User: The target is bacterial 2-oxoglutarate dehydrogenase E1, possibly just one domain of it, and the binder is a 72-residue minibinder.

Target sequence: MKAISLWQPWASLIMTGAKKIETRGWPTKYRGPLVICAAKGGLSKGELIHQLCFWHFQGGLAPLVGLPLNLTGTSWPGVKAEHLPFGAALGTVDLVDCIPTDKLTLGQIGTDSPFGDFSLGRFGWILENVRPFDKPMPVVGRQGLFNFDVE

Starting binder: QLTFREKLMRMLEKTQEKQAEQIEELRKEKDTEKDEEKIKEIEKLIEELEKMYENGSRFMKFLIKMEEEENQ

Modelled complex:
Amino acid sequence: MKAISLWQPWASLIMTGAKKIETRGWPTKYRGPLVICAAKGGLSKGELIHQLCFWHFQGGLAPLVGLPLNLTGTSWPGVKAEHLPFGAALGTVDLVDCIPTDKLTLGQIGTDSPFGDFSLGRFGWILENVRPFDKPMPVVGRQGLFNFDVE
Amino acid sequence: QLTFREKLMRMLEKTQEKQAEQIEELRKEKDTEKDEEKIKEIEKLIEELEKMYENGSRFMKFLIKMEEEENQ
């Protein structure tokens, strides 16, 4: 089965269904099941915390945390780094299309605009049918589109 | 150097600017569209984007309120 690796929190945003388009600098002809892996590394801890706070209030990570938003309150961020897996395969999606970003309409981008880089010369990988694993599967991630053995 | 709140405020502002541009362009597209089903799809998307924008505004008000309480 083919796989791609993303930095957190974007890997988990795909798995919640909030992020439906992965943007890449290169196209693919592959269509079908795609394993989503969270990279072992990525953003600095400080930058990750900023992203987690941002996405908590946007609602994209709420299914992972289960905490109510408390605006009168207190706790911040609602989603913490320890709630996210790293260096692991999270589940599968279906890669259903690959469209140059300059051919995506505003309607097709939809609510995905903050999750990707839709500038000219890139490609939107259209993802559907999120299927999380019961438990994240530890992996050594690779760059690009790679083979991953899901048993 | 920007504080944690200032960095987060800037992230929210940049996202809202993009959402506002997207909403405005979708409104223009709606005004010229004749297919009623496409009009409804555009309207639904505008509503979703407006909800995201409002969540961002709510969060910005929350950040401002927290700063004011710390300065008392």

Where does the binder sit?

Reply: Its two helices cover a site running from a largely aromatic patch, around target H50, F54, F57, L71 and W76, to a stretch including target L106, G110, T111, S113 and P114. All structures here are computed, and every verdict on binding comes from a prediction of the interface, not a measurement. Each trial changes the current lead, initially the starting binder, and is compared with it.

User: What does L49K+F62I do?

Reply: It ranks lower. Both positions are in binder helix 2, where L49 rests against target T111 and F62 against target F57, L71 and W76. The variant cannot be placed reliably, so its contacts are unknown. A buried charge or the missing ring could be responsible.

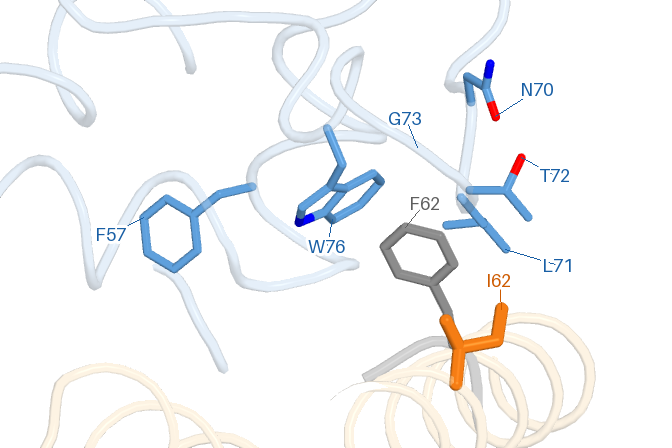
Binder F62I near target F57, L71 and W76, with the old side chain gray, the new one orange and target residues blue. Only one of the repeated predictions is pictured each time, with dashes for its possible hydrogen bonds; the description keeps to bonds found in a majority of the models.

User: And F4H+Q22D+L45Y+R58K?

Reply: This also ranks lower, with no dependable placement. Binder F4 lies against target I49, H50 and W76, and binder L45 against target G107 and G110. Binder Q22 hydrogen-bonds to target S113 and the backbone of L106 and G110. Aspartate is shorter and lacks glutamine's donor group, so that change is one suspect.

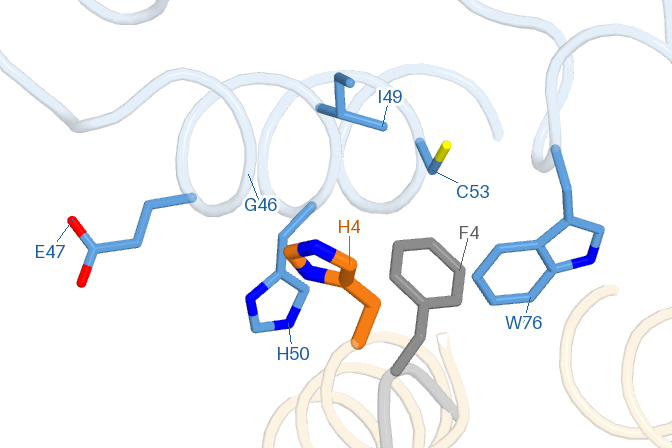
Binder F4H beside target I49, H50 and W76.

User: How does T15V+L26R+F62E fare?

Reply: It ranks far lower, and its position on the target is uncertain. In helix 1, binder T15 touches target F54 and P114, and binder L26 touches target L106. F62E puts a charge where a ring meets hydrophobic side chains, plausibly a costly swap.

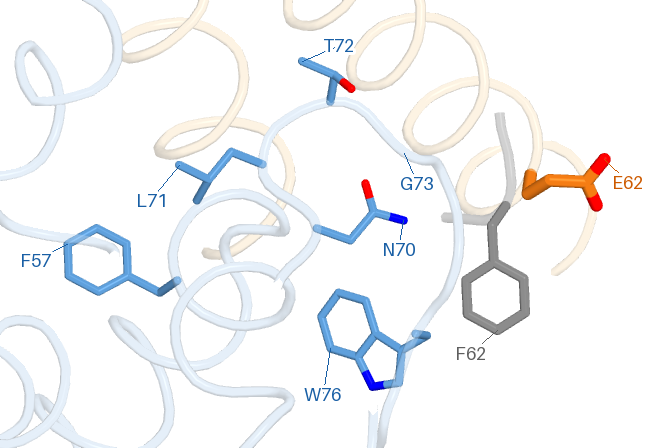
Binder F62E with target F57, L71 and W76.

User: What about F4P+E21L?

Reply: The pair ranks higher and becomes the current lead. Binder P4 keeps only target H50 of the old ring's partners, and position 21 makes no lasting contact before or after. Binder F62 trades target F57 for P77. These contacts don't explain the gain, though proline often suits the start of a helix.

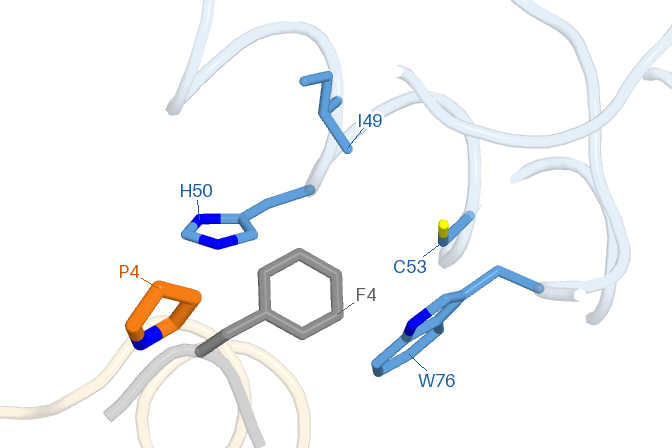
Binder F4P near target I49, H50 and W76.

User: What happens with T15I+K30L+G56A?

Reply: It ranks much higher, and all three changes carry forward. Binder position 15 moves from target F54 to P114, a good hydrophobic partner for isoleucine. Binder A56 grazes target F54, where the glycine grazed target Q58, and alanine may steady helix 2. Position 30 stays off the interface. Binder K7 also gains a salt bridge to target E47. The credit cannot be divided.

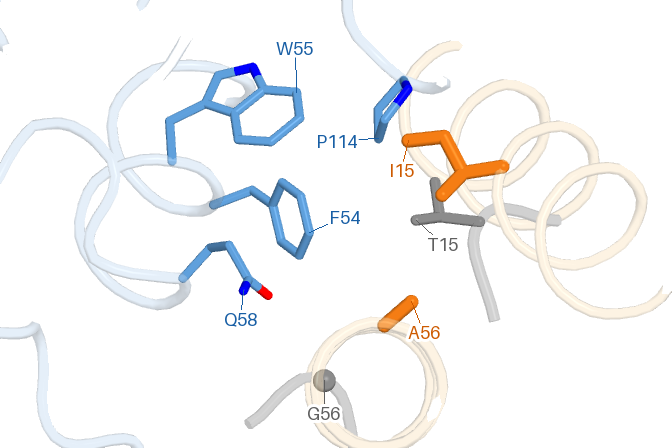
Binder T15I and G56A with target F54, Q58 and P114.

User: How about K18Q+E48Q+R58F+F59I?

Reply: The result ranks far lower. The binder moves, and its I59 meets target F54 and W55, whereas F59 nestles among target C53, F54, F57 and L71. Binder Q18 loses the lysine's hydrogen bonds to the backbone of target S113 and G116, and binder F58 gives up the arginine's contact with target F57. Isoleucine may fill the pocket at 59 poorly.

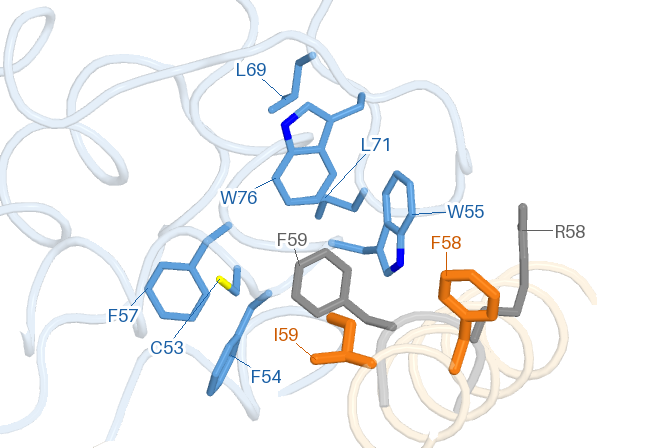
Binder F59I and R58F among target C53, F54, W55, F57 and L71.

User: Where does I15D+A56L land?

Reply: It ranks well below the current lead, without a trustworthy bound structure. Aspartate replaces the hydrophobic partner of target P114 with a charge, and leucine may be too large where binder A56 brushes target F54.

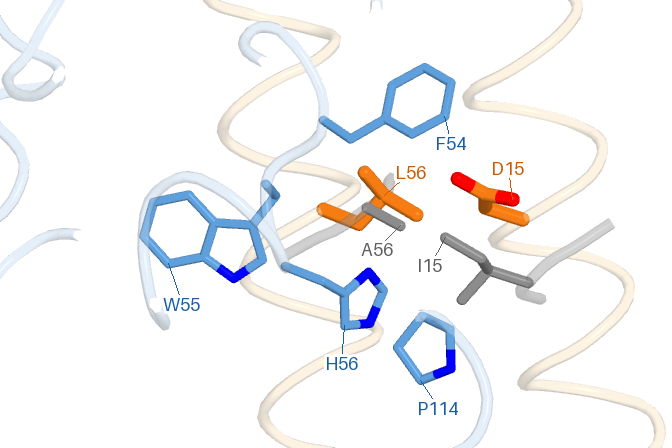
Binder I15D and A56L near target F54 and P114.

User: And L45Y+M52S+M66R?

Reply: That ranks far lower, and its docking is unresolved. The changes remove hydrophobic residues along binder helix 2: L45 against target G110, M52 against target T111 and P114, and M66 against target W76. Serine may be too short, arginine too polar and tyrosine too bulky.

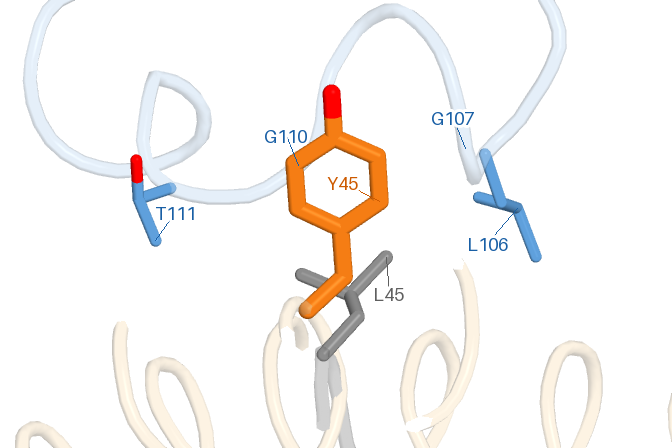
Binder L45Y facing target L106, G107, G110 and T111.

User: What comes of L8Q+L45Q+F59Y?

Reply: It ranks much lower, with no reliable placement. Binder L8 normally leans on target H50 and F54. Each change adds a polar group at a nonpolar contact, which probably costs more in shed water than it returns.

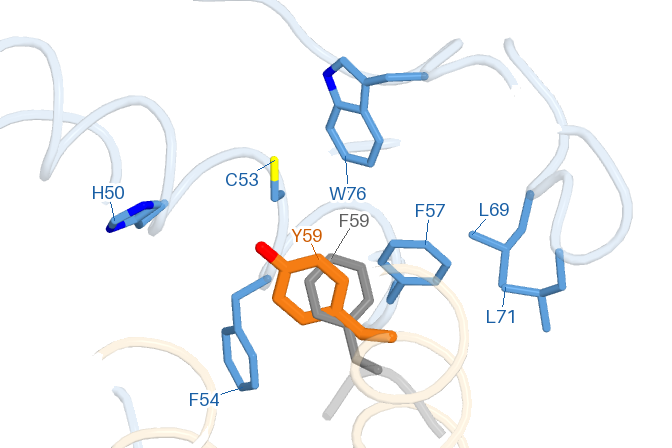
Binder F59Y among target C53, F54, F57 and L71.

User: What is the outcome of P4L+K18T+L49I+F62I?

Reply: This set ranks far lower. Binder L4 keeps the proline's partners, target G46, E47 and H50, but binder K7 loses its salt bridge. Binder T18 only skims target S113, without the backbone hydrogen bonds. Binder position 49 slides from target T111 to G110, and position 62 swaps target W76 for F57. The losses may add up.

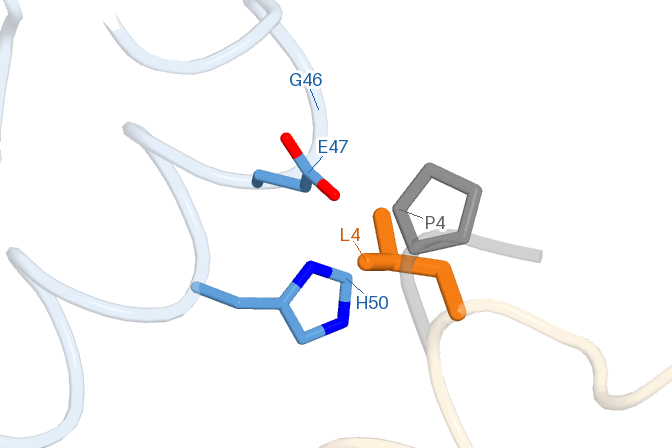
Binder P4L beside target G46, E47 and H50.

User: How does L21Y+L26A compare?

Reply: It ranks far below the current lead. Neither helix 1 position holds a consistent target contact before or after. Farther off, binder P4 and K7 lose packing against target E47, and binder M11 against target W55. The contacts don't explain so large a drop.

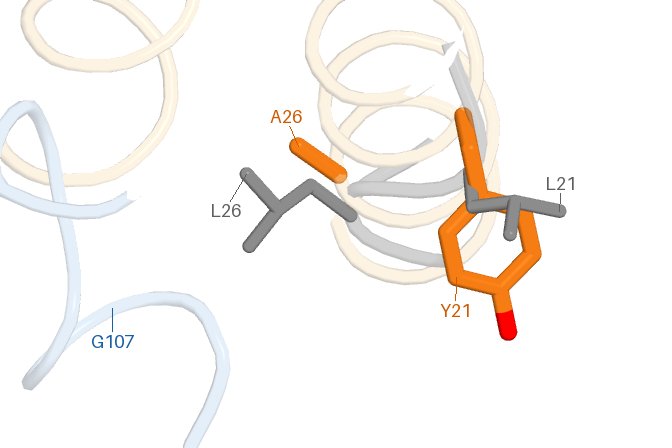
Binder L26A and L21Y with target G107.

User: And R5Y+L12A+Q22R+L63Q?

Reply: It ranks much lower, and no clear binding arrangement emerges. Alanine likely falls short of target F54, which binder L12 touches, and glutamine is a more polar neighbour for target W76 than binder L63. Arginine may not fit the hydrogen-bonding site of binder Q22.

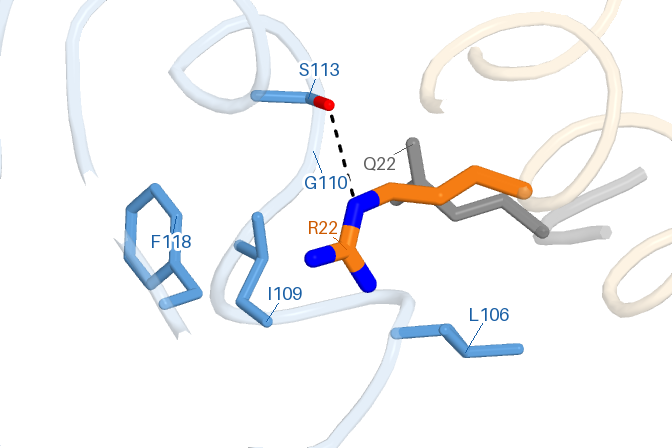
Binder Q22R near target L106, G110 and S113.

User: What does P4I+R58T give?

Reply: The pair ranks far lower. Binder I4 retains target H50 but loses G46 and E47, while binder T58 hardly reaches target F57, which the arginine lies along. Binder K18 also loses its hydrogen bond to target G116. Both new residues branch close to the backbone, which may suit these helices poorly.

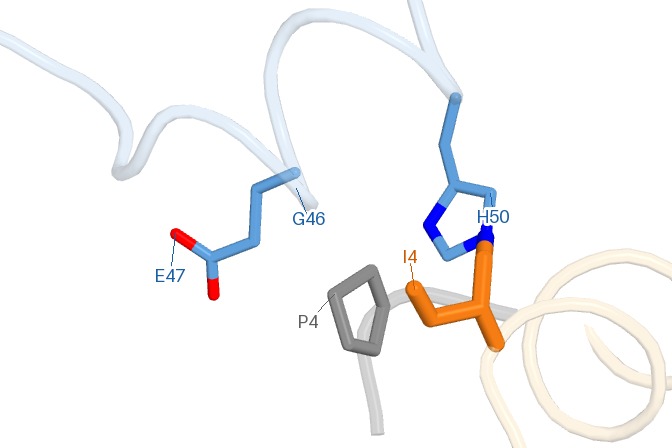
Binder P4I with target G46, E47 and H50.

User: What about K18R+Q22L+N55A?

Reply: This ranks far lower too, with its placement in doubt. Leucine cannot make the side-chain hydrogen bonds of binder Q22. Alanine probably loses much of binder N55's contact with target F57 and Q58, and arginine may not reproduce binder K18's backbone bonds.

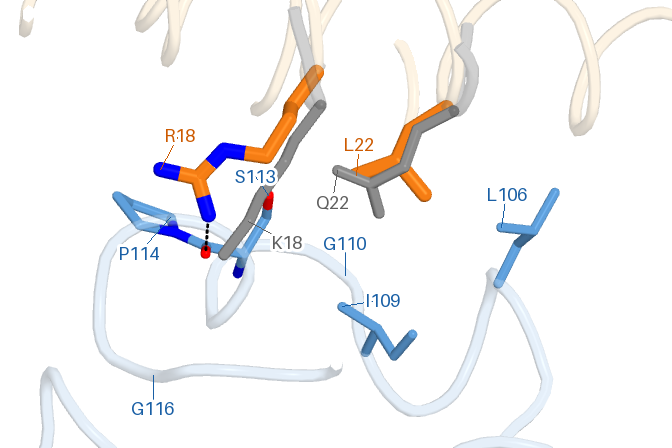
Binder Q22L and K18R near target L106, G110, S113 and G116.

User: How does R5Y+K18D+F59W do?

Reply: It ranks much lower and cannot be positioned with any certainty. Binder R5 only brushes target H50, so likelier causes are aspartate, which cannot donate binder K18's hydrogen bonds, and tryptophan, which may overfill the pocket at binder position 59.

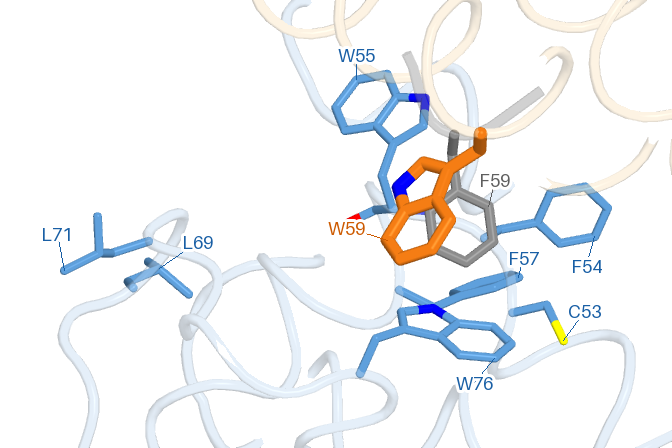
Binder F59W among target C53, F54, F57 and L71.

User: And E24K+N55L?

Reply: It ranks higher and takes over as the current lead. Binder L55 lies against target F57 and Q58 as the asparagine does, but without the hydrogen bond to Q58. Leucine may suit the aromatic neighbour and the helix better. Position 24 stays clear of the target, though its charge reversal could contribute.

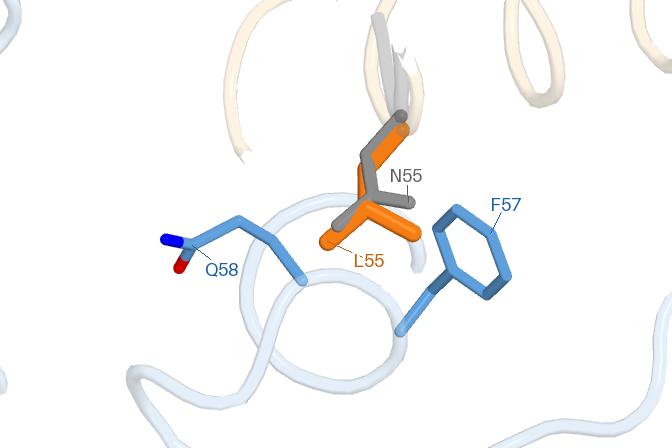
Binder N55L beside target F57 and Q58.

User: What happens with E33S+F59Y?

Reply: It ranks far lower, lacking a dependable placement. Binder E33 sits in a loop away from the target, so suspicion falls on the hydroxyl added among target C53, F54, F57 and L71. The loop change isn't ruled out.

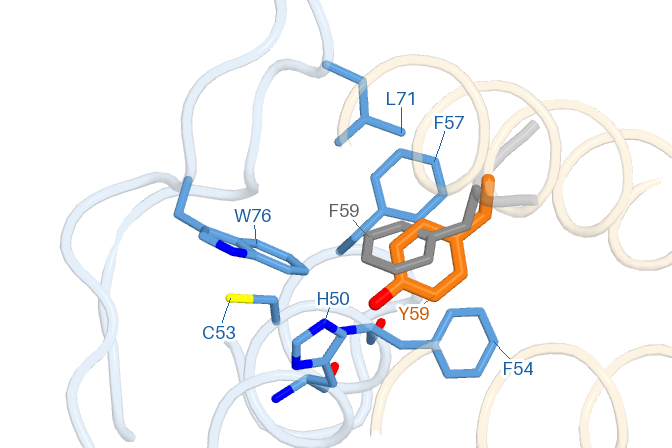
Binder F59Y, overlaid on the earlier design's pose, with target C53, F54, F57 and L71.

User: What about L12E+F59R?

Reply: The variant ranks far below the current lead. The binder repositions, and its R59 only grazes target C53, W55 and W76, suggesting that the hydrophobic pocket rejects a charge. Binder E12 keeps target F54 and adds a hydrogen bond to target H56, while binder P4 leaves target G46 and E47.

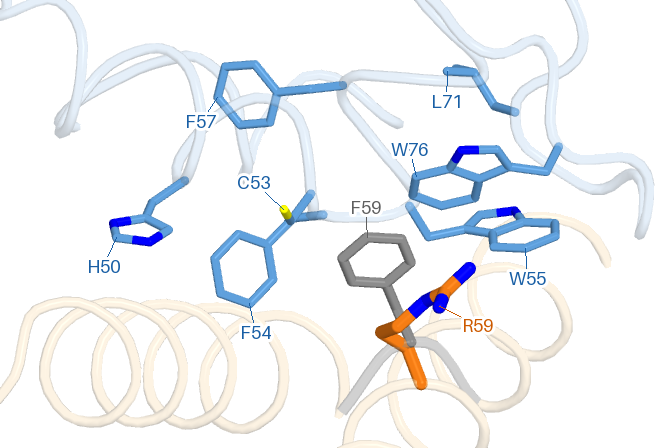
Binder F59R with target C53, F54, W55, F57 and W76.

User: How does L8F+M11Q+K18F+S57A fare?

Reply: It ranks higher, and all four changes are kept. Binder F8 adds target Q51 to the leucine's H50 and F54. Binder Q11 hydrogen-bonds to target Q51, replacing methionine's packing with target Q51 and W55. Binder F18 trades a backbone hydrogen bond to target G116 for contact with target L106, I109 and S113, and binder L21 now reaches target L106. Binder A57 stays off the interface. Broader packing plausibly helps, but no change is isolated.

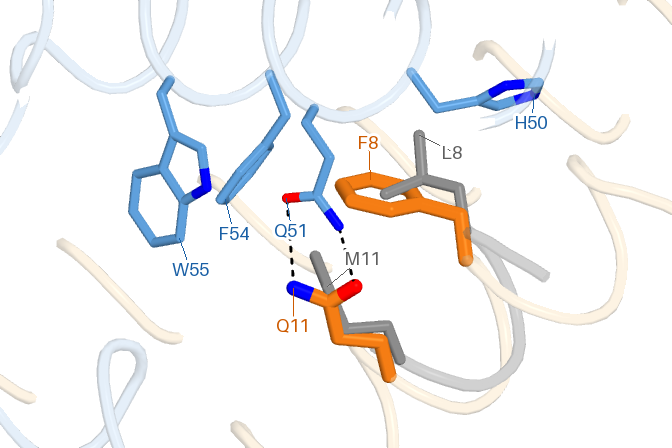
Binder L8F and M11Q with target H50, Q51, F54 and W55.

User: Which design is best overall?

Reply: That one, which ranks far higher than the start and has a confidently predicted interface. It carries F4P+L8F+M11Q+T15I+K18F+E21L+E24K+K30L+N55L+G56A+S57A.

Final binder: QLTPREKFMRQLEKIQEFQALQIKELRKELDTEKDEEKIKEIEKLIEELEKMYELAARFMKFLIKMEEEENQ

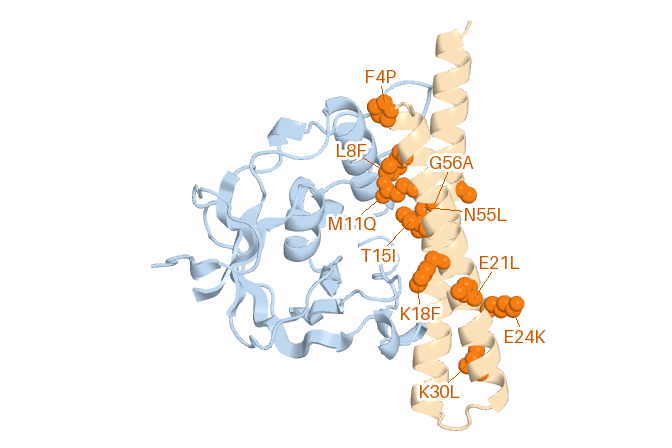
The final complex, with the target pale blue, the binder pale orange and side chains that differ from the start as orange spheres.

User: So what does this target want from a binder?

Reply: The predictions favor hydrophobic coverage of both ends of the site, with a few well-placed polar groups. Every trial combines changes, so preferences at single positions are inferences.

At the aromatic end, they favor phenylalanine at binder 59, among target C53, F54, F57 and L71, and at binder 62, against target L71 and W76. Binder F8, L12 and a small A56 cover target F54, binder L55 meets target F57, and binder L63 and M66 cover target W76.

At the other end, they favor hydrophobic binder I15 and M52 against target P114, binder F18 against target L106 and I109, and leucines at binder 45 and 49 along target G107 to T111. Binder Q22 supplies hydrogen bonds to target S113 and the nearby backbone. In early helix 1, the best design has P4, a salt bridge from binder K7 to target E47, and a hydrogen bond from binder Q11 to target Q51.

The predictions disfavor charges at the hydrophobic contacts, tyrosine or glutamine at binder 45, and short polar residues at binder 18. Every variant replacing binder Q22, F59 or F62 ranks lower, even when the replacement is as similar as tyrosine for F59.